An arginine on a helix of the target, an ArsR/SmtB family metalloregulator transcription factor from Anaerobiospirillum, marks the binding site, placing a positive charge beside a nonpolar patch of methionine and isoleucine. All structures and effects on binding here are a prediction model's presumably reasonable estimates, not measurements.

Target: MPAKASDPDKTKAKTTTKARKTAKAKAPVELTTTEQEPKTALDLTPQDSELSGELMSSDDTEILSAFFKALADPSRLNIVFVLLKYKQLSVGDIAEKTKMSISAVSHQLAILRMRKLVTVKRDGVKNFYGLCDDHVSKVIEMAIEHIHED

Starting design, an 80-residue helical minibinder: SDEEVERAYNRYINALDDFMEAVKNKLGEAQADKLLAKLEEGDLDSLQPEVVELAEIDPDIYDLFEEAYEAYQRFLEALQ

A model of the two together, with the target as the first chain:
């Protein structure tokens, strides 16, 4: 069950609400019987409270791992990057821009579609592929920005 | 032709979706995810040993895989 995949986000899974946000900006906090000491939301502390949604259950860890594993292939990354840049392309256009064969692109697109990283829109007989939503685009853009930092 | 290739590709993708959805619904999401992970590292042939094992549990799984496999072969033929 790709969580956000089964319903979308189209379903949320993101859902799970969660992602409630916010990274690691501040420290964590809260609740529980153990009483995280800093319950005041002073900015210095907030800690992981902004991540307290506990999105990282073992199920969520597996789903995120599969998401990143699907992206951890250079051929699939090249396809994703071309779709980020050109928005919508046919299989033949993707093959031309990535210098891959049509059968190789088609195989990778089937995988990307099943992992809900790309969508397809039909126009007559032709299929055009794009990234499934802005979240995928943002993840890839931030990763590219990160690797170009000194 | 380009139209024939596109139709063959669509038949392959639909058959693959039907197969993967059946594995998910009948055998669980973990099994479907294992198959998809194997497909990520290889191709449809790489799934055969696992599909044979799963078919001992639910024979319909093998029939759906065979439909996807045949559709894939027709897609490759249309590319020639």
């Amino acid at each position: 069950m790709p969580a956000k995949a089964s319903d979308p986000d189209k379903t949320k899974a993101k859902t799970t609400t969660k992602a409630r946000k916010t990274a690691k900006a501040k420290a964590p906090v809260e609740l529980t019987t153990t009483e995280q000491e800093p319950k005041t939301a002073l900015d210095l502390t907030p800690q992981d409270s902004e991540l307290s949604g506990e999105l990282m259950s073992s199920d969520d860890t597996e789903i995120l791992s599969a998401f990143f594993k699907a992206l951890a292939d250079p051929s699939r990354l090249n396809i994703v990057f071309v779709l980020l840049k050109y928005k919508q392309l046919s299989v033949g256009d993707i093959a031309e821009k990535t210098k891959m064969s049509i059968s190789a692109v088609s195989h990778q697109l089937a995988i990307l579609r099943m992992r809900k990283l790309v969508t397809v829109k039909r126009d007559g007989v032709k299929n055009f592929y794009g990234l499934c939503d802005d979240h995928v685009s943002k993840v890839i853009e931030m990763a590219i920005e990160h690797i170009h930092e000194d | 032709s380009d139209e024939e290739v596109e139709r063959a590709y669509n038949r392959y993708i639909n058959a693959l979706d039907d197969f993967m959805e059946a594995v998910k619904n009948k055998l669980g999401e973990a099994q479907a995810d294992k198959l998809l992970a194997k497909l990520e590292e290889g191709d449809l042939d790489s799934l055969q040993p696992e599909v044979v094992e799963l078919a001992e549990i639910d024979p319909d799984i093998y029939d759906l895989f065979e439909e996807a496999y045949e559709a894939y072969q027709r897609f490759l033929e249309a590319l020639q």

That arginine is target R115, and the binder's helix 2 lies against it. Helices 1 and 4 and a loop supply the other contacts. Each round mutates the baseline, the best design so far, which at first is the starting design.

## Round 1: E6->L/N10->D

On binder helix 1, E6 rests against target V125 and K126, and N10 hydrogen-bonds to target N127. Mutating them to leucine and aspartate is computed to be unfavorable, and the variant has no reliable placement on the target. Aspartate lacks asparagine's hydrogen-bond donor, which may matter, but either mutation could be responsible.

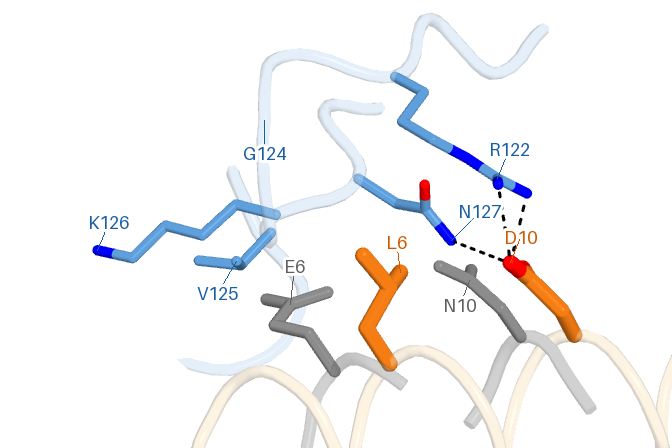
E6->L/N10->D near target V125, K126 and N127, with old side chains in gray, new ones in orange and target residues in blue. Throughout, dashed lines are the polar contacts of just the one model drawn; the text follows the consensus of the predictions, so the two can differ.

## Round 2: Y9->F

This mutation removes the hydroxyl from binder Y9, a helix 1 residue that touches target V91, S106 and Y129 and hydrogen-bonds to Y129. It is expected to enhance affinity and joins the baseline. F9 keeps only the S106 contact, so the contacts do not explain the gain. Perhaps this spot prefers a less polar side chain.

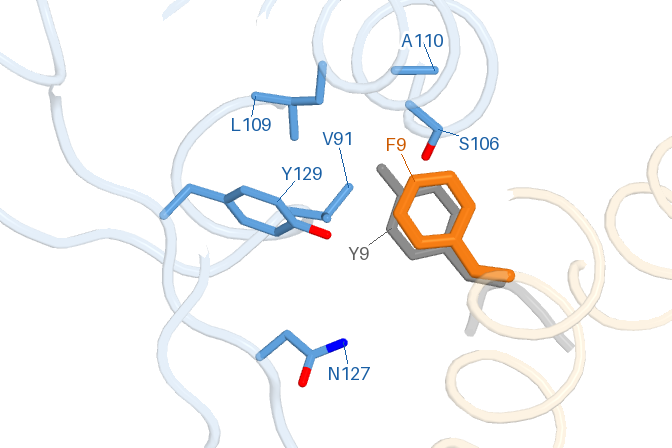
Y9->F among target V91, S106 and Y129.

## Round 3: E6->Q/L39->W

Binder E6, now against target K126, becomes glutamine. Tryptophan replaces L39 on helix 2, which contacts target H107 and I111 and makes a backbone hydrogen bond to H107. The pair is computed to be strongly unfavorable, and no dependable complex emerges. The large indole may crowd the target helix, though its effect cannot be separated from that of E6->Q.

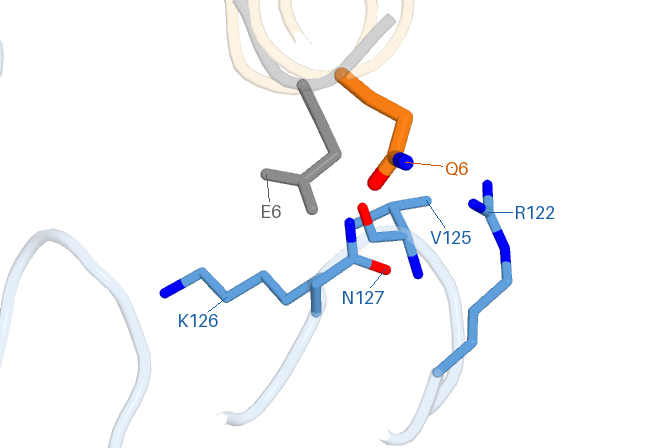
E6->Q near target V125 and K126, with the variant overlaid on the earlier pose.

## Round 4: L36->Y

Tyrosine replaces binder L36, which reaches from helix 2 to target M114 and R115. This is expected to reduce affinity. The binding mode becomes uncertain, possibly because a rigid ring with a polar tip fits poorly where a compact aliphatic group sits.

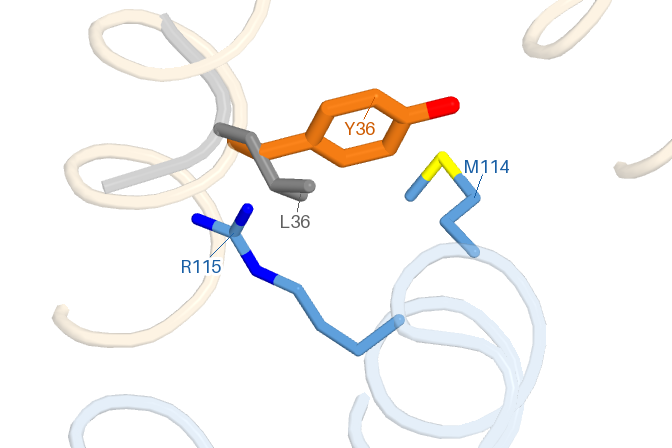
L36->Y beside target M114 and R115, superimposed on the earlier pose.

## Round 5: D33->V

Binder D33, on helix 2, forms a salt bridge with target R115. Valine in its place is computed to be unfavorable and leaves the binder without a well-defined position. The likely cause is that a nonpolar side chain cannot pair with the arginine's charge.

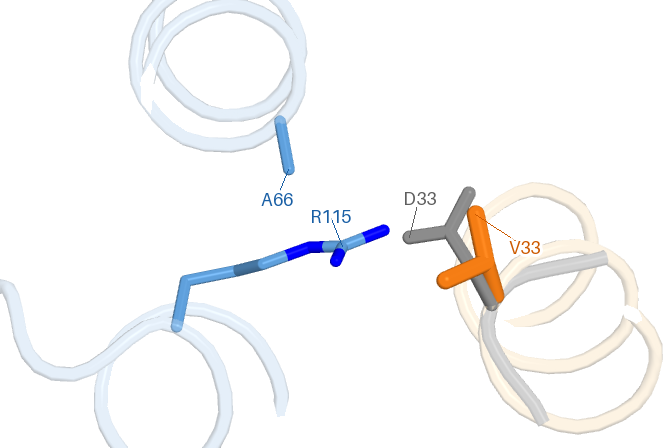
D33->V near target A66 and R115, overlaid on the earlier pose.

## Round 6: E40->Y

Further along helix 2, binder E40 lies against target R76 and I111 and forms its own salt bridge with R115. Changing it to tyrosine is expected to reduce affinity sharply. No trustworthy arrangement is predicted. Losing negative charge between target arginines is a plausible reason, and the added bulk may contribute.

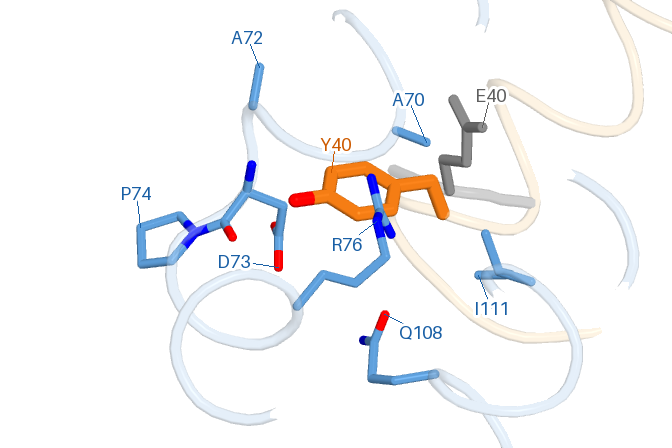
E40->Y near target A70, R76 and I111, placed on the earlier pose.

## Round 7: N14->D/L16->F

Both mutations fall on binder helix 1, where N14 has no lasting target contact and L16 leans on target M114. Together they are computed to be favorable, and both enter the baseline.

The binder shifts on the target. D14 forms a salt bridge with target R122, binder N10 also settles against R122, and F16 only grazes M114. The new charge pair is an appealing explanation, but the ring or the shift could matter as much.

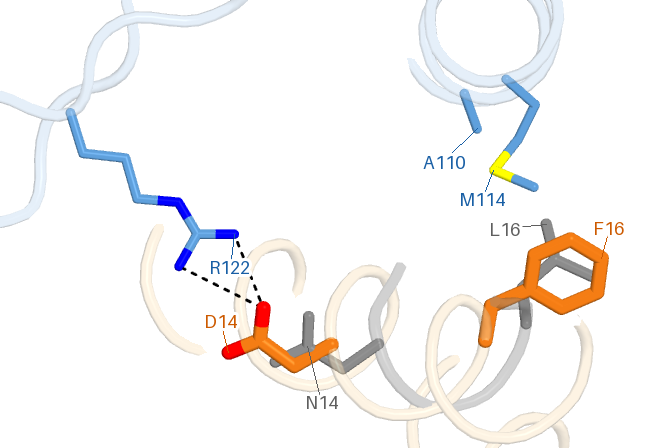
N14->D/L16->F with target A110, M114 and R122.

## Round 8: Y12->I/K24->Q

On binder helix 1, Y12 just brushes target A110, and K24 has no consistent partner on the target. Substituting isoleucine and glutamine is expected to reduce affinity greatly, and the complex can no longer be modelled with confidence. Such sparse contacts do not account for the loss. One possibility is that the binder's own fold is disturbed.

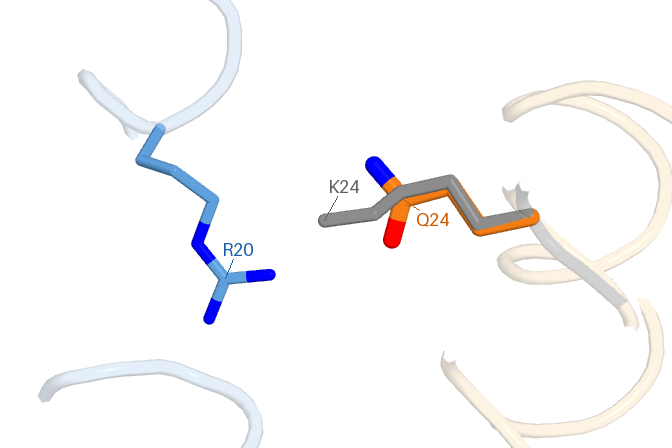
K24->Q with target R20, superimposed on the earlier pose.

## Round 9: F9->L

Binder F9, which touches target S106, trades its ring for leucine's branched chain. The mutation is computed to be strongly favorable and is carried forward.

L9 nestles against target V91. Elsewhere, binder F16 gains contact with target A110 as binder I13 loses it, and binder F75 picks up target I102 and S103. The progression from tyrosine through phenylalanine to leucine suggests that a smaller nonpolar side chain here lets helices 1 and 4 seat better.

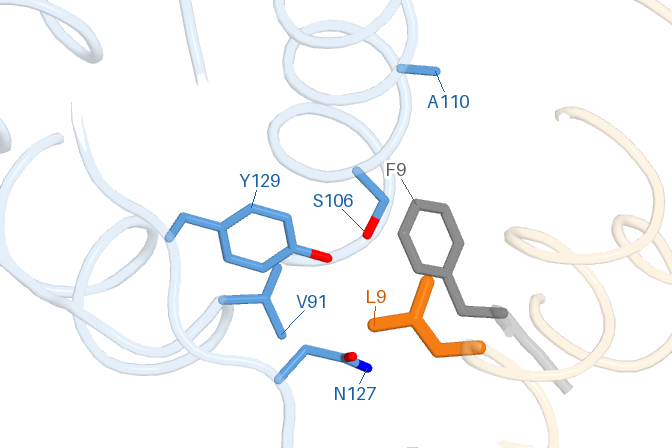
F9->L among target V91, S106 and Y129.

## Round 10: D43->G/F75->S

Binder D43, in a loop, makes only glancing contact with target H107, while F75 on helix 4 covers target I102, S103 and S106. With glycine and serine in their places, the result is computed to be highly unfavorable, and no clear binding mode remains. Serine probably leaves that surface uncovered, and glycine may loosen the loop, but the two effects are not separated.

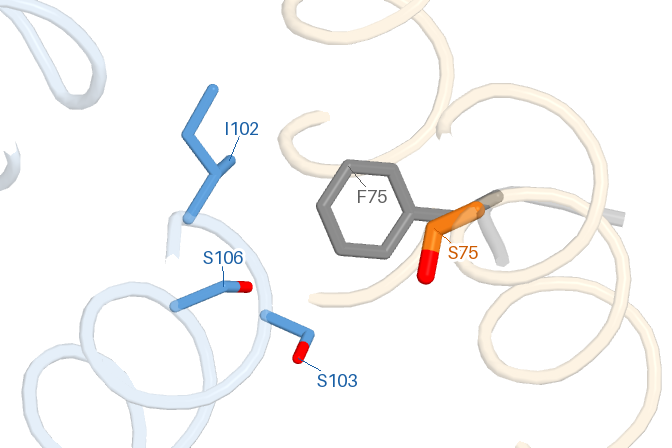
F75->S facing target I102, S103 and S106.

## Round 11: E40->Q

Glutamine keeps the shape of binder E40, which contacts target R76 and I111, but removes the charge that pairs with target R115. This is expected to reduce affinity severely, and the binder finds no convincing position. Because size hardly changes, the result points to a need for negative charge near these arginines.

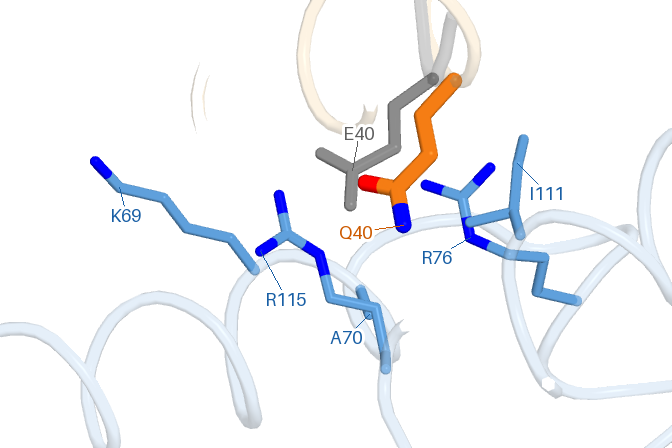
E40->Q near target R76, I111 and R115, overlaid on the earlier pose.

## Round 12: E6->R/E40->N

Arginine replaces binder E6, next to target V125 and K126, and asparagine replaces binder E40, next to target R76, I111 and R115. The combination is computed to be very unfavorable, with no reliable structure for the complex. Neutralizing position 40 again may be enough to explain this, although R6 could also repel K126.

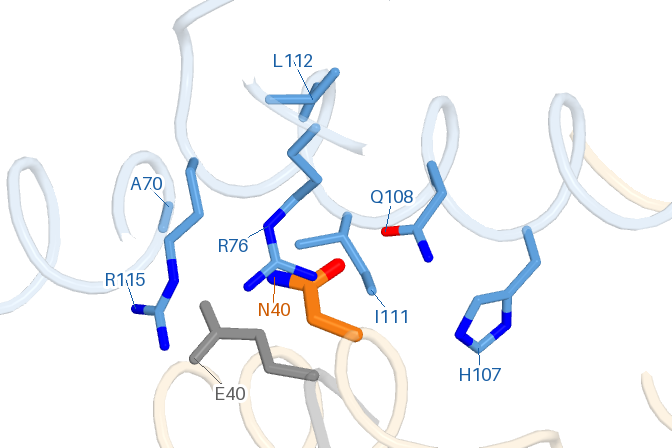
E40->N near target R76, I111 and R115, placed on the earlier pose.

## Round 13: E29->R/A32->F

Neither E29 nor A32, both on binder helix 2, keeps a regular contact with the target. Mutating them to arginine and phenylalanine is expected to enhance affinity, and the baseline takes on both.

R29 forms salt bridges with target D59 and E62, and F32 lies on target M114. The interface thus extends to an acidic patch and covers more nonpolar surface. Either addition, or both, may produce the gain.

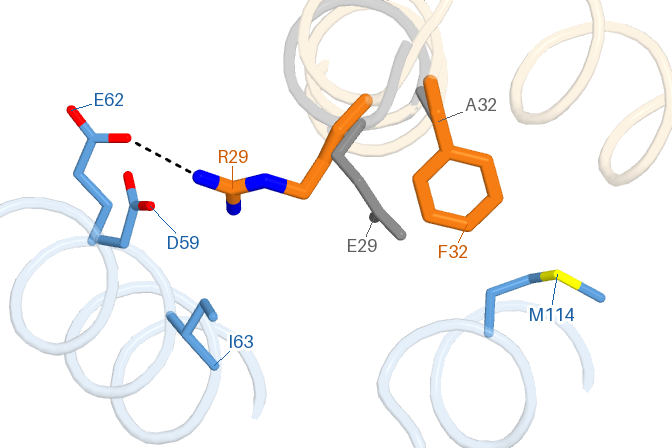
E29->R/A32->F with target D59, E62, I63 and M114.

## Round 14: A37->D/E40->Q

On helix 2, binder A37, which skims target R115, becomes aspartate, while E40, salt-bridged to R115, becomes glutamine. Affinity is expected to stay about the same, so the baseline stands.

D37 forms salt bridges with target K69 and R115. Q40 stays against target R76 and I111 and hydrogen-bonds to R115. The new carboxylate may stand in for the lost one, which would explain the contrast with round 11. However, the baseline now also carries R29 and F32, which could cushion the loss.

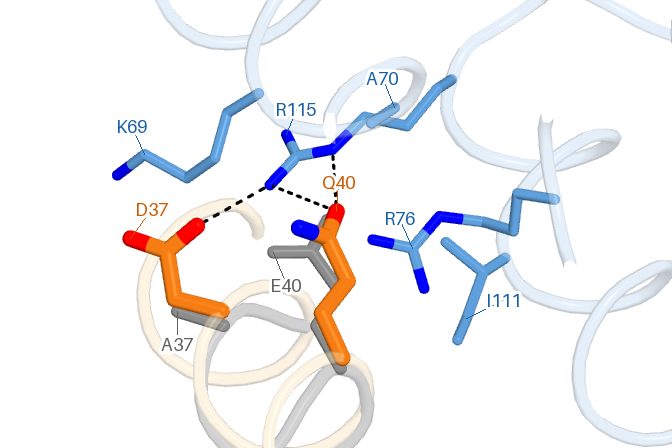
A37->D/E40->Q with target K69, R76, I111 and R115.

## Round 15: I13->T/L36->V

Binder I13 on helix 1 lightly touches target R113, R122, N127 and Y129, and binder L36 sits against target I111, M114 and R115. Shrinking them to threonine and valine is computed to be roughly neutral, and neither mutation is kept.

T13 still brushes R113 and Y129, V36 retains M114 and R115 but not I111, and binder D17 loses contact with M114. Position 36 seems to accept a smaller aliphatic group more readily than tyrosine.

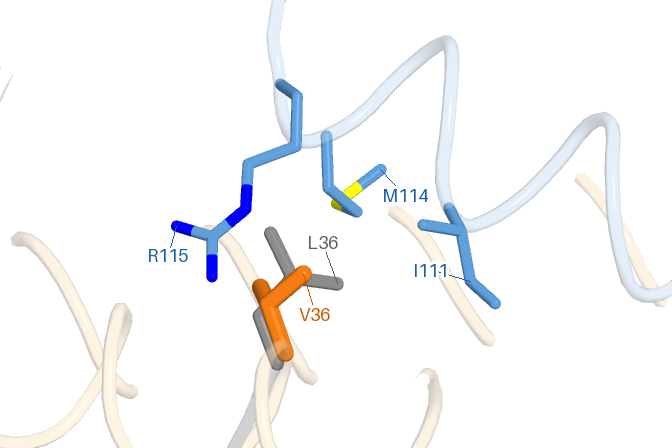
L36->V beside target I111, M114 and R115, with the old binder overlaid on the new pose.

## Round 16: D45->E/L47->M

Binder D45 and L47 lie on helix 3 and have no persistent target contacts. Their exchange for glutamate and methionine is expected to leave affinity essentially unchanged, and the baseline stays. The new residues do not engage the target either, which probably explains why these conservative mutations matter so little.

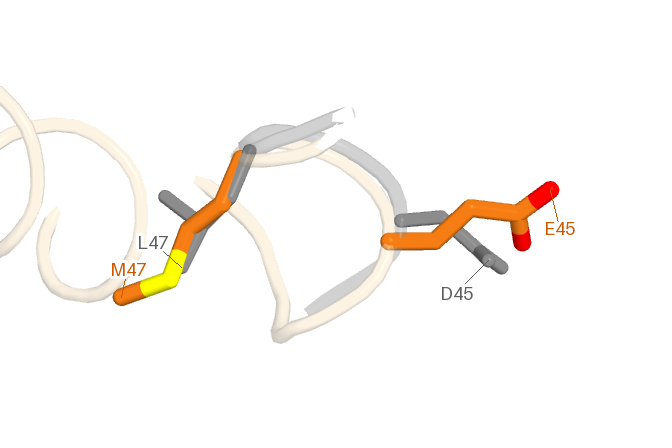
D45->E/L47->M, with the old binder placed on the new pose and no target residue near enough to draw.

## Round 17: A37->D

Binder A37, at the fringe of target R115, becomes aspartate, this time with E40 intact. The mutation is computed to be neither favorable nor unfavorable and is not adopted.

D37 again pairs with target K69 and R115, but binder R29 loses its salt bridge to target E62. The gain and loss may cancel, or R115 may already be well served by binder D33 and E40.

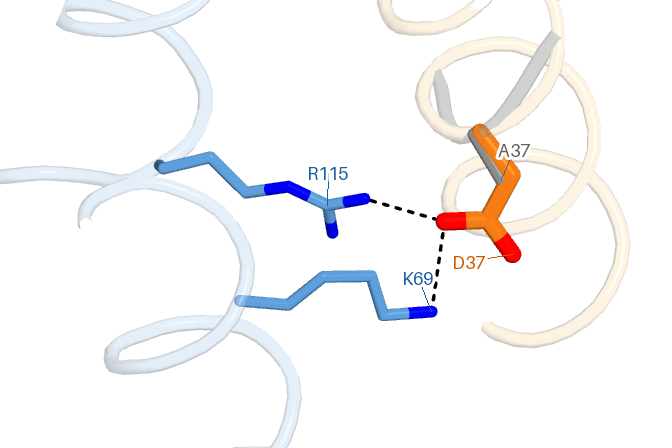
A37->D with target K69 and R115, the old binder superimposed on the new pose.

## What the predictions favor

The best design is the baseline set in round 13. It carries Y9->L/N14->D/L16->F/E29->R/A32->F, has a confidently modelled interface, and is predicted to bind far better than the start.

Final design: SDEEVERALNRYIDAFDDFMEAVKNKLGRAQFDKLLAKLEEGDLDSLQPEVVELAEIDPDIYDLFEEAYEAYQRFLEALQ

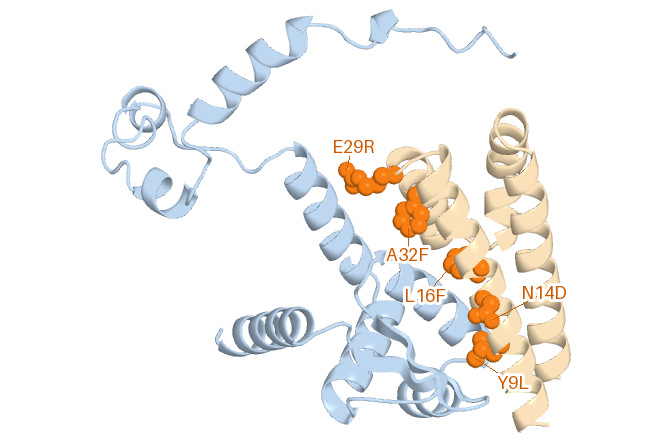
The whole final complex, with the target in pale blue, the binder in pale orange and side chains that differ from the start as orange spheres.

The predictions favor negative charge facing the target's arginines: binder D33 and E40 at R115, D17 at R113, and D14 at R122. An extra acid at binder position 37 adds no net benefit, though it may compensate for a neutral residue at 40. Opposite target D59 and E62, the matching charge is positive, supplied by binder R29.

Nonpolar side chains are favored around target A110, I111 and M114, a patch covered by binder F16, M20, F32, L36 and L39. Binder F75 and L79 cover target I102, S103 and S106. At binder position 9, beside target V91, leucine is clearly preferred to either aromatic residue tried. Hydrogen bonds complete the interface, from binder N10 to target V125 and N127, and from the binder backbone at L39 and G42 to target H107. Since D14, F16, R29 and F32 arrive in pairs, their individual worth is uncertain.

The predictions argue against removing an acid near target R115 without a replacement, and against tyrosine at binder position 36. With less certainty, because each comes with a second mutation, they also discourage tryptophan at 39, serine at 75 and aspartate at 10.